The target is an ECF-subfamily sigma-24 subunit of RNA polymerase from Actinomycetes.

Target sequence: MKPEAEAEYREFVSARLDQLGRFAFLLCRDWHRAEDAVQKGLVKLYLHWDKTTIKSPDAYVRQVIVNVVREEARRHWFKRERSSDRLPERHHPDPGEAGSERLTMLDALSRLPKRQRIAVVLRIWEDLSVEQTAEIMACSPGTVKSQTARGLQTLRGLLSETIPEEVTT

Starting nanobody, numbered sequentially along the chain: QVQLVESGGGLVQAGGSLRLSCGASGTTSNPLSMGWYRQASGKQRELVASIIGQSFEIYADSVKGRFTISRDNAKNTVYLQMNSLKPEDTAVYYCKAEFMSRGSVGDYWGQGTQVTVSS

Backbone model:
Amino acid sequence: MKPEAEAEYREFVSARLDQLGRFAFLLCRDWHRAEDAVQKGLVKLYLHWDKTTIKSPDAYVRQVIVNVVREEARRHWFKRERSSDRLPERHHPDPGEAGSERLTMLDALSRLPKRQRIAVVLRIWEDLSVEQTAEIMACSPGTVKSQTARGLQTLRGLLSETIPEEVTT
Amino acid sequence: QVQLVESGGGLVQAGGSLRLSCGASGTTSNPLSMGWYRQASGKQRELVASIIGQSFEIYADSVKGRFTISRDNAKNTVYLQMNSLKPEDTAVYYCKAEFMSRGSVGDYWGQGTQVTVSS
């Protein structure tokens, strides 16, 4: 890679690393998975930076992150890394609260179907247009509108519930 | 270290207005959400209003049309404009914010500010 192009790439990354991490974390609610997805996105962007027709590097890296998050359910084969001493994530708060569950914003997001979650995150936290969101999700603007509307309706219901007093401590 | 400080509570007659504010300090990042909860004596704490992300507003049914939540991202500050106040709005009002930190997301609460609406 030419020095000028590499400097531009580094500046792009520096300006967006926190945003991309936040975006990935909101999608998968796991910091290790979020870092992994961002790293994969940035590596793919780097490999195409100097020799590519990428018209929007930001949209490209976000597409890769979305694809990584969507494809992870199919990668159970990949468990040959030496870091396998980590326990499976079973952070079930067995809540004991029946019928009156109060949820944090991140818990509510995790309950959305994945496409709705992606649409809501891109539209609400990333403040992207319907058209920009459709490009990243590789779907029609109409699909973005419907997935966002359904996701927001669900979030509103989940987040409007009363919070028991013991939650404040 | 994130701290939330509420202000603007007090005593007001029914039909009056108050404006609450909540400033976040100890961080340079924007919160994932900010909002207001209230707890009346002998009752459970309940959501009043919240802003999720940049502009997605949620209101409890009991305050829709009377209360307005707003946010100044430059100051990490959230406001609650309370109009047409009723005695049943009497409660301690708590600010809540969610911030992302490395390895986790934290919920932060203010100390609360008393709002009393006299008839």
């Amino acid at each position: 890679m030419k020095p000028e192009a590499e400097a531009e790439y580094r500046e792009f990354v520096s300006a967006r690393l926190d945003q991309l991490g936040r975006f990935a974390f909101l999608l998968c609610r796991d910091w290790h998975r979020a870092e992994d997805a961002v790293q994969k996105g940035l590596v793919k962007l780097y490999l195409h930076w100097d020799k590519t027709t990428i018209k929007s590097p930001d949209a490209y890296v976000r597409q890769v992150i979305v694809n990584v998050v969507r494809e992870e359910a199919r990668r159970h084969w990949f468990k040959r890394e030496r870091s396998s001493d980590r326990l499976p994530e079973r952070h079930h708060p067995d809540p004991g609260e029946a019928g009156s569950e109060r949820l944090t914003m991140l818990d509510a997001l995790s309950r959305l179907p994945k496409r709705q979650r992606i649409a809501v995150v891109l539209r609400i936290w990333e403040d992207l247009s319907v058209e920009q969101t459709a490009e990243i999700m590789a779907c029609s603007p109409g699909t973005v509108k419907s997935q966002t509307a359904r996701g927001l309706q669900t979030l509103r219901g989940l987040l409007s519930e009363t919070i028991p007093e013991e939650v404040t401590t | 270290q994130v701290q939330l400080v509420e202000s603007g509570g007090g005593l007001v007659q029914a039909g009056g207005s108050l404006r609450l504010s909540c400033g976040a300090s100890g961080t340079t990042s924007n919160p994932l959400s900010m909002g207001w909860y209230r707890q009346a004596s002998g009752k459970q704490r309940e959501l009043v209003a919240s802003i999720i992300g940049q502009s997605f507003e949620i209101y409890a049914d009991s305050v829709k049309g009377r209360f307005t939540i707003s946010r100044d991202n430059a100051k990490n500050t959230v406001y609650l404009q309370m109009n047409s106040l009723k005695p049943e709005d009497t409660a301690v009002y708590y600010c809540k914010a969610e911030f992302m930190s490395r390895g986790s997301v934290g919920d932060y609460w203010g100390q609360g500010t008393q709002v009393t609406v006299s008839s």

All structures and outcomes here are computed, and none has been tested experimentally.

The first variant combines G53A and F56V in CDR2 and is predicted to bind worse than the starting design. Ala53 presses on the target's Ile124 and Trp125, which glycine only grazes. Val56 keeps phenylalanine's contacts with target Ile124 and Leu152 but no longer reaches Arg156. The backbone hydrogen bond between binder Gln54 and target Ile124 also disappears. Either substitution could be responsible, and neither is kept.

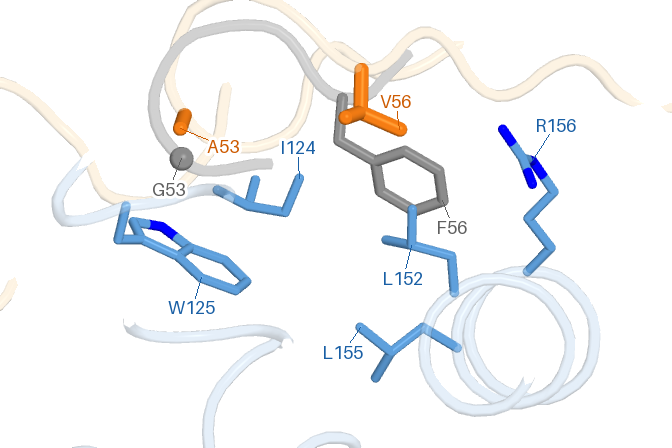
G53A and F56V near target Ile124, Trp125, Leu152 and Arg156, with old side chains in gray, new ones in orange and target residues in blue. Dashes in these pictures mark polar contacts in a single prediction; the description keeps to bonds found in a majority of the models.

G53F alone is expected to hurt. The ring reaches the target's Leu26, Met105, Leu109, Ile124 and Trp125, but the nanobody shifts, breaking the backbone hydrogen bonds from its Leu32 to target Trp125 and from its Gln54 to target Ile124. The added hydrophobic contact apparently cannot make up for displacing the loops.

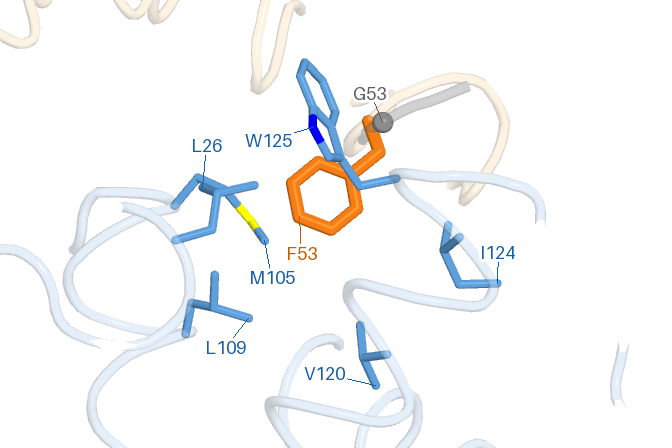
G53F among target Leu26, Met105, Leu109, Ile124 and Trp125.

With F56P, predicted affinity is far lower. No reliable binding pose emerges, so there are no new contacts to compare. Proline removes the ring that lies against the target's Ile124, Leu152 and Arg156, and it may also distort the CDR2 backbone.

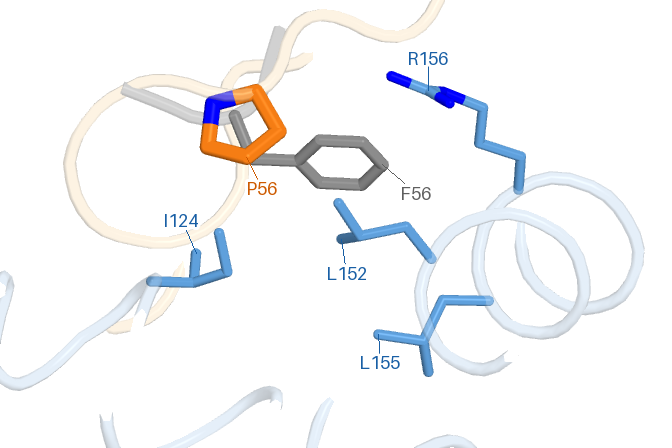
F56P beside target Ile124, Leu152, Leu155 and Arg156.

V105A, in CDR3, is predicted to be tolerated. Valine rests on the target's Phe25 and Leu106, whereas alanine makes no lasting contact, and framework Tyr37 picks up target Pro164. The valine contacts seem to contribute little, but with no gain the starting design remains the current lead.

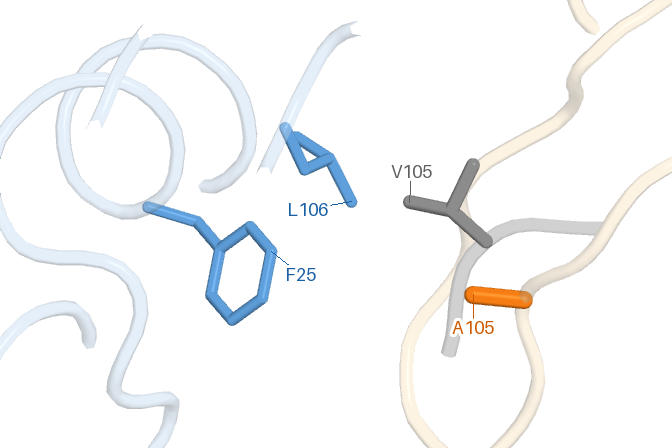
V105A near target Phe25 and Leu106.

S29F, in CDR1, is predicted to strengthen binding. Neither serine nor phenylalanine touches the target consistently, so the contacts do not explain the gain, though an effect on the loop's shape is possible. This variant becomes the current lead.

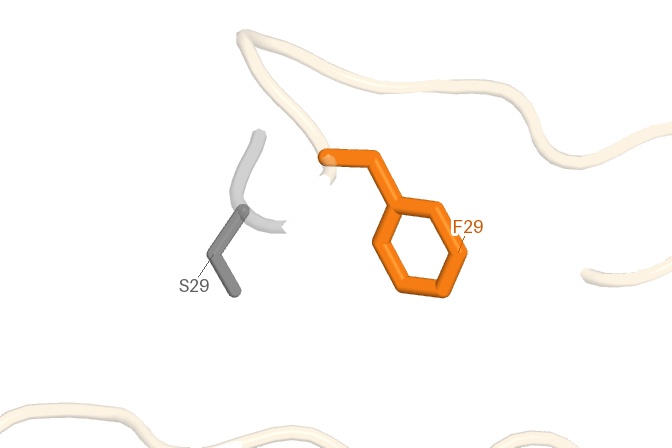
S29F, with no target residue close enough to be drawn.

Together, the CDR2 substitutions S55N and I58E are predicted to be severely damaging. In the current lead, Ser55 only brushes the target's Ile124, while Ile58 lies across its Arg156, Leu159 and Ser160. The variant has no dependable pose. Placing a carboxylate against a partly nonpolar helix face is a plausible cause, but the effect of Asn55 cannot be separated out.

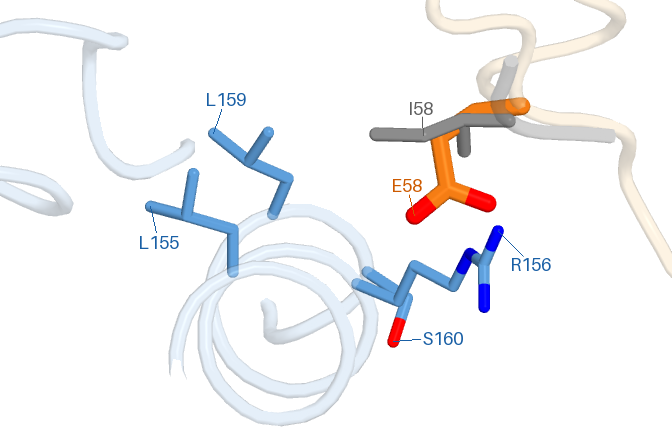
I58E beside target Leu155, Arg156, Leu159 and Ser160.

Q54V leaves predicted affinity about the same. Valine preserves the backbone hydrogen bond to the target's Ile124 and adds contact with its Asp127, while binder Lys96 ends up near the like-charged target Arg102. Position 54 appears to work mainly through its backbone, which would leave some freedom in the side chain. The current lead keeps glutamine.

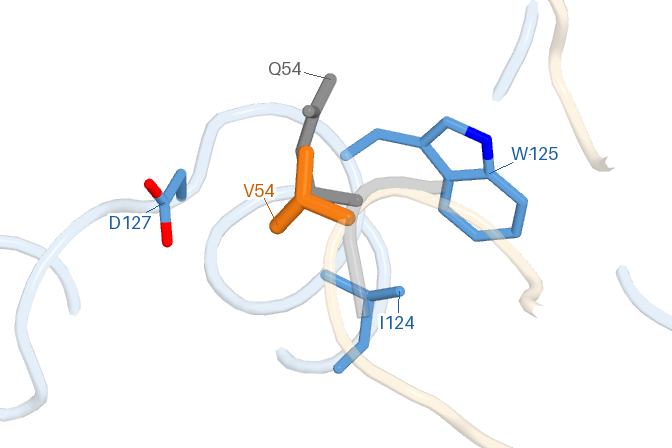
Q54V near target Ile124, Trp125 and Asp127.

I52Y, also in CDR2, is expected to help. Tyrosine meets the same target residues as isoleucine: Met105, Trp125 and Leu159. A broad aromatic ring probably fills this hydrophobic patch more fully, since methionine and tryptophan both make good partners for it. The current lead now carries S29F and I52Y.

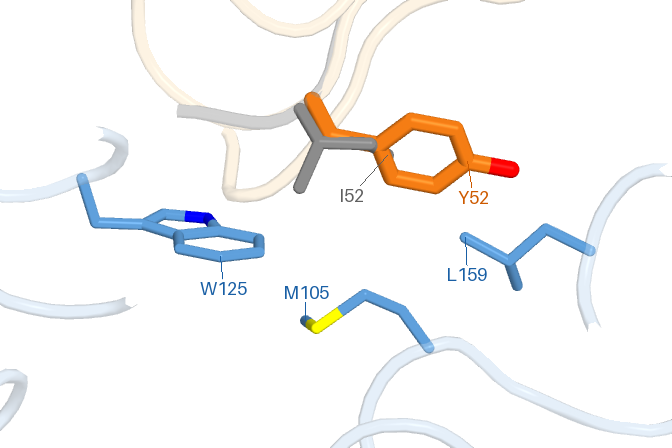
I52Y against target Met105, Trp125 and Leu159.

Pairing L32G in CDR1 with F56L in CDR2 is predicted to be roughly neutral. Gly32 gives up leucine's contacts with the target's Arg22, Leu26 and Met105 but retains the backbone hydrogen bond to its Trp125. Leu56 stays against target Leu152, Leu155 and Arg156 and loses Ile124.

The pose moves, bringing binder Glu98 onto target Thr104 and Met105, while binder Asn30 loses a hydrogen bond to target Arg22. Gains and losses may be cancelling, and neither substitution is carried forward from this variant.

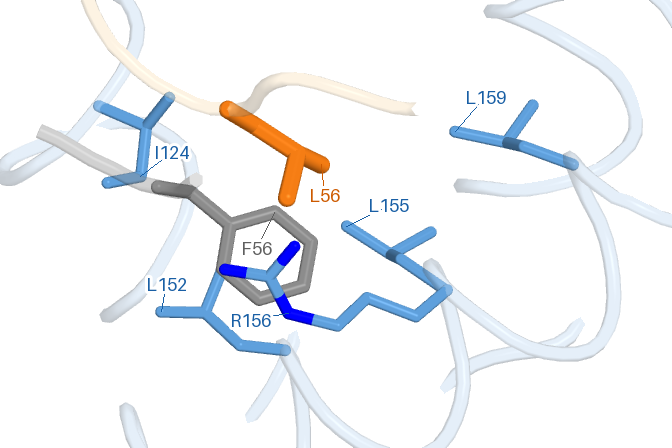
F56L beside target Ile124, Leu152, Leu155 and Arg156.

F56R is predicted to weaken binding greatly. Phenylalanine covers the target's Ile124, Leu152, Leu155 and Arg156, but arginine holds only Ile124. The nanobody shifts, its Tyr52 leaves target Leu159, and its Asn30 and Leu32 lose interactions with target Arg22. A positive charge is probably ill suited to a greasy site bordered by another arginine.

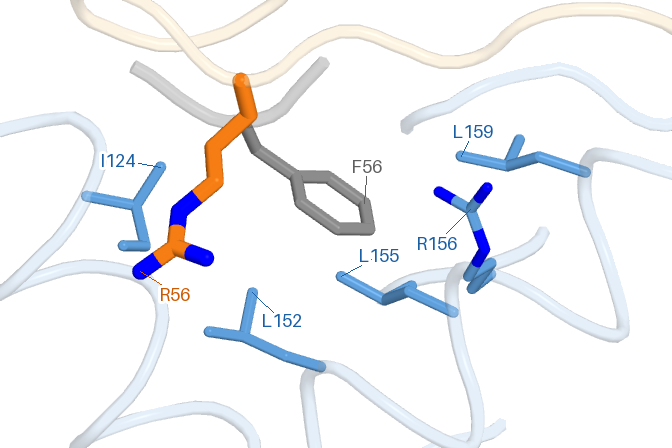
F56R near target Ile124, Leu152, Leu155 and Arg156.

Predicted affinity is lower with F56N. The short, polar asparagine only skims the target's Ile124 and Leu152, likely leaving exposed the nonpolar surface that phenylalanine covers. The pose changes, costing the backbone hydrogen bond between binder Gln54 and target Ile124, along with CDR1 interactions at target Arg22.

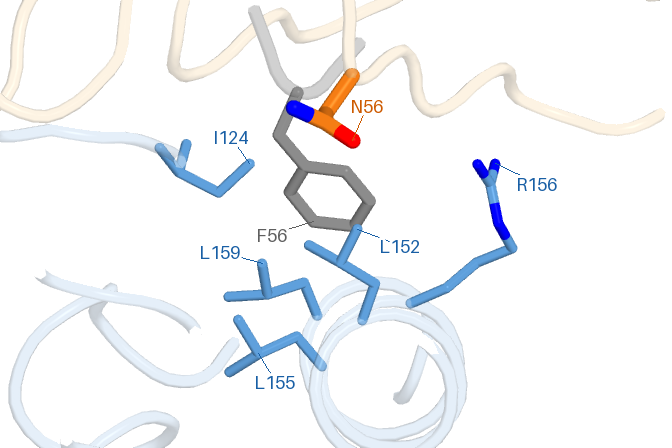
F56N near target Ile124, Leu152, Leu155 and Arg156.

G103R, in CDR3, is expected to make little difference. Like glycine, arginine has only glancing contact with the target's Trp31, although the pose shifts. The position seems peripheral enough to accept a long charged side chain without benefiting from it, and the current lead is unchanged.

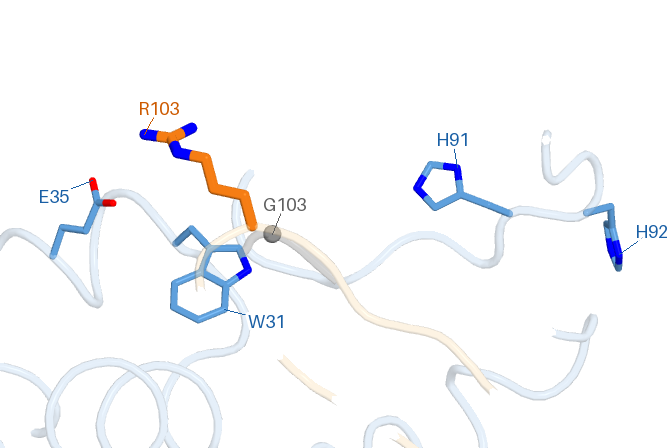
G103R near target Trp31, Glu35, His91 and His92.

A variant with both Y52H and G53H is predicted to bind much worse. His52 keeps the target's Met105 and Trp125 but loses its Leu159. His53 leans on target Trp125 and forms a hydrogen bond with target Asp127, yet the backbone bond from binder Gln54 to target Ile124 breaks, as it does with Ala53 and Phe53. Reduced hydrophobic cover at 52 and crowding at 53 could both contribute.

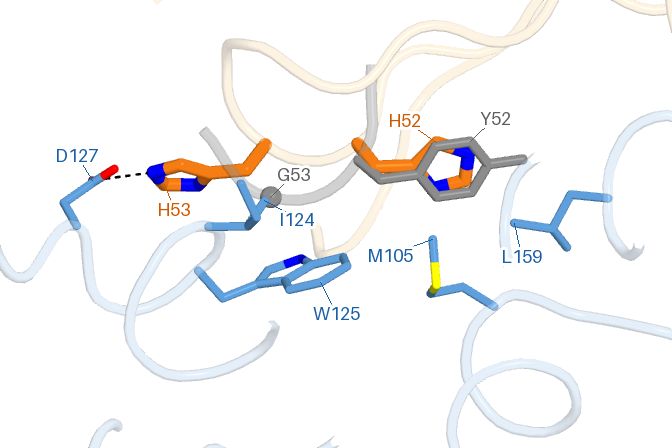
Y52H and G53H among target Met105, Ile124, Trp125, Asp127 and Leu159.

On its own, G53R is expected to hurt badly. Arginine lies against the target's Ile124 and Trp125 and forms no salt bridge with nearby target Asp127. Binder Gln54 again loses its backbone hydrogen bond, and Asn30 and Leu32 lose interactions with target Arg22. Small, aromatic and charged replacements all coincide with loss of the Gln54 bond, which suggests that CDR2 needs glycine's compactness or backbone flexibility to sit properly.

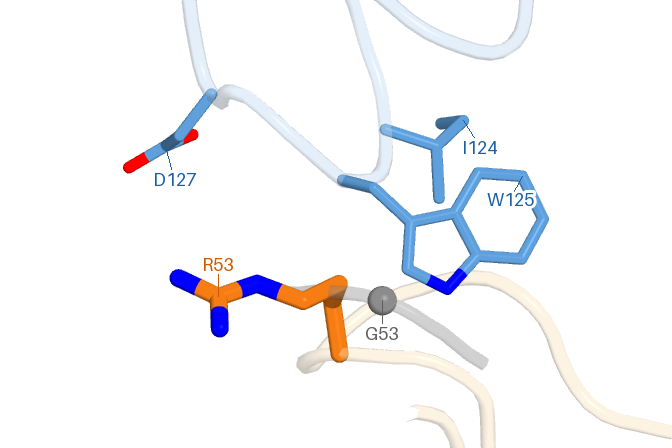
G53R beside target Ile124, Trp125 and Asp127.

For F56A, predicted affinity falls sharply. Alanine makes no sustained contact with the target's Ile124, Leu152, Leu155 or Arg156. The nanobody repositions, and its Leu32 comes off target Arg22 and Met105. A methyl group appears too small to anchor this part of CDR2, so being nonpolar is not enough.

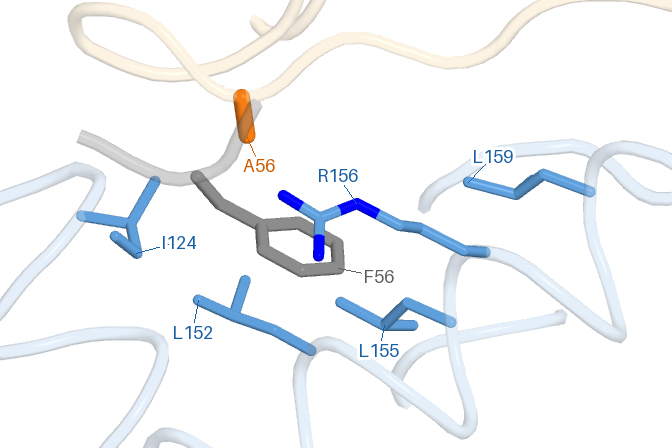
F56A near target Ile124, Leu152, Leu155 and Arg156.

F56L combined with E98Q in CDR3 is predicted to be advantageous. Leu56 releases the target's Ile124 but keeps its Leu152, Leu155 and Arg156, so leucine seems large and hydrophobic enough for the site. Glu98 scarcely meets target Thr104 and Met105, whereas Gln98 rests against target Arg102. Binder Val105 loses contact with target Leu106.

Removing the charge at 98 may ease its approach to a helix bearing the target's Glu101. Neither substitution is tested alone, however, so the gain belongs to the pair, and both enter the current lead.

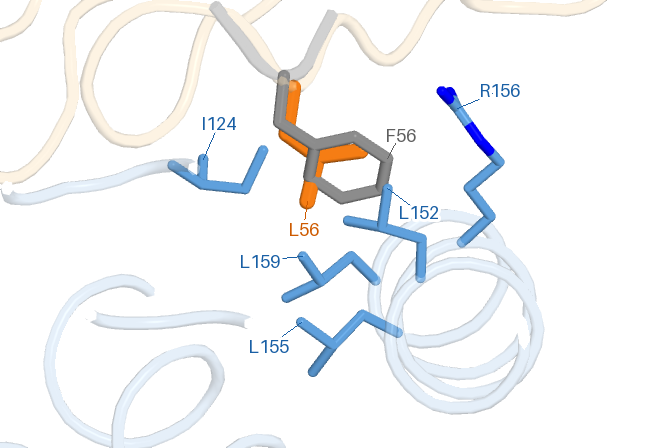
F56L against target Leu152, Leu155 and Arg156, with Ile124 and Leu159 nearby.

The best design overall carries S29F, I52Y, F56L and E98Q. It is predicted to bind far better than the starting nanobody, with a confidently modelled interface.

Final sequence: QVQLVESGGGLVQAGGSLRLSCGASGTTFNPLSMGWYRQASGKQRELVASIYGQSLEIYADSVKGRFTISRDNAKNTVYLQMNSLKPEDTAVYYCKAQFMSRGSVGDYWGQGTQVTVSS

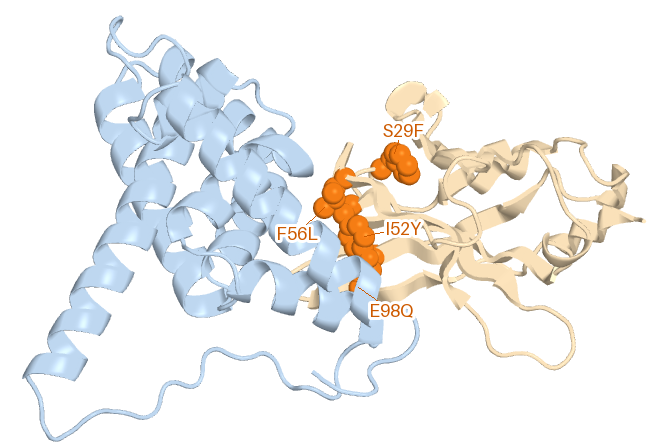
The whole final complex, with the target in pale blue, the nanobody in pale orange and the side chains that differ from the start as orange spheres.

The predictions favor a binder that lays CDR2 across the target's hydrophobic helical surface. At binder position 52 they prefer tyrosine, set against target Met105, Trp125 and Leu159. Position 56 calls for a sizeable hydrophobic side chain, phenylalanine or leucine, against target Leu152, Leu155 and Arg156. Gly53 is best left alone, probably because it lets the backbone at 54 pair with target Ile124, while the side chain at 54 can be glutamine or valine. Keeping Ile58 over target Arg156, Leu159 and Ser160 is prudent, although the evidence comes from a double substitution.

Around this core, the modelled interface has binder Asn30 hydrogen-bonded to target Arg22, the backbone of binder Leu32 bonded to target Trp125, and binder Met100 against target Arg22, Phe25 and Trp31. Binder Tyr37 and Lys96 engage target Glu101 through a hydrogen bond and a salt bridge, though neither position is varied. The predictions also favor Phe29, for reasons the contacts do not reveal, and Gln98 in combination with Leu56. Binder positions 103 and 105 accept the replacements tried.

The changes to avoid are adding a side chain at binder position 53 and placing proline or a small, polar or charged residue at 56. New contacts are not expected to pay off when they cost the backbone hydrogen bond to the target's Ile124.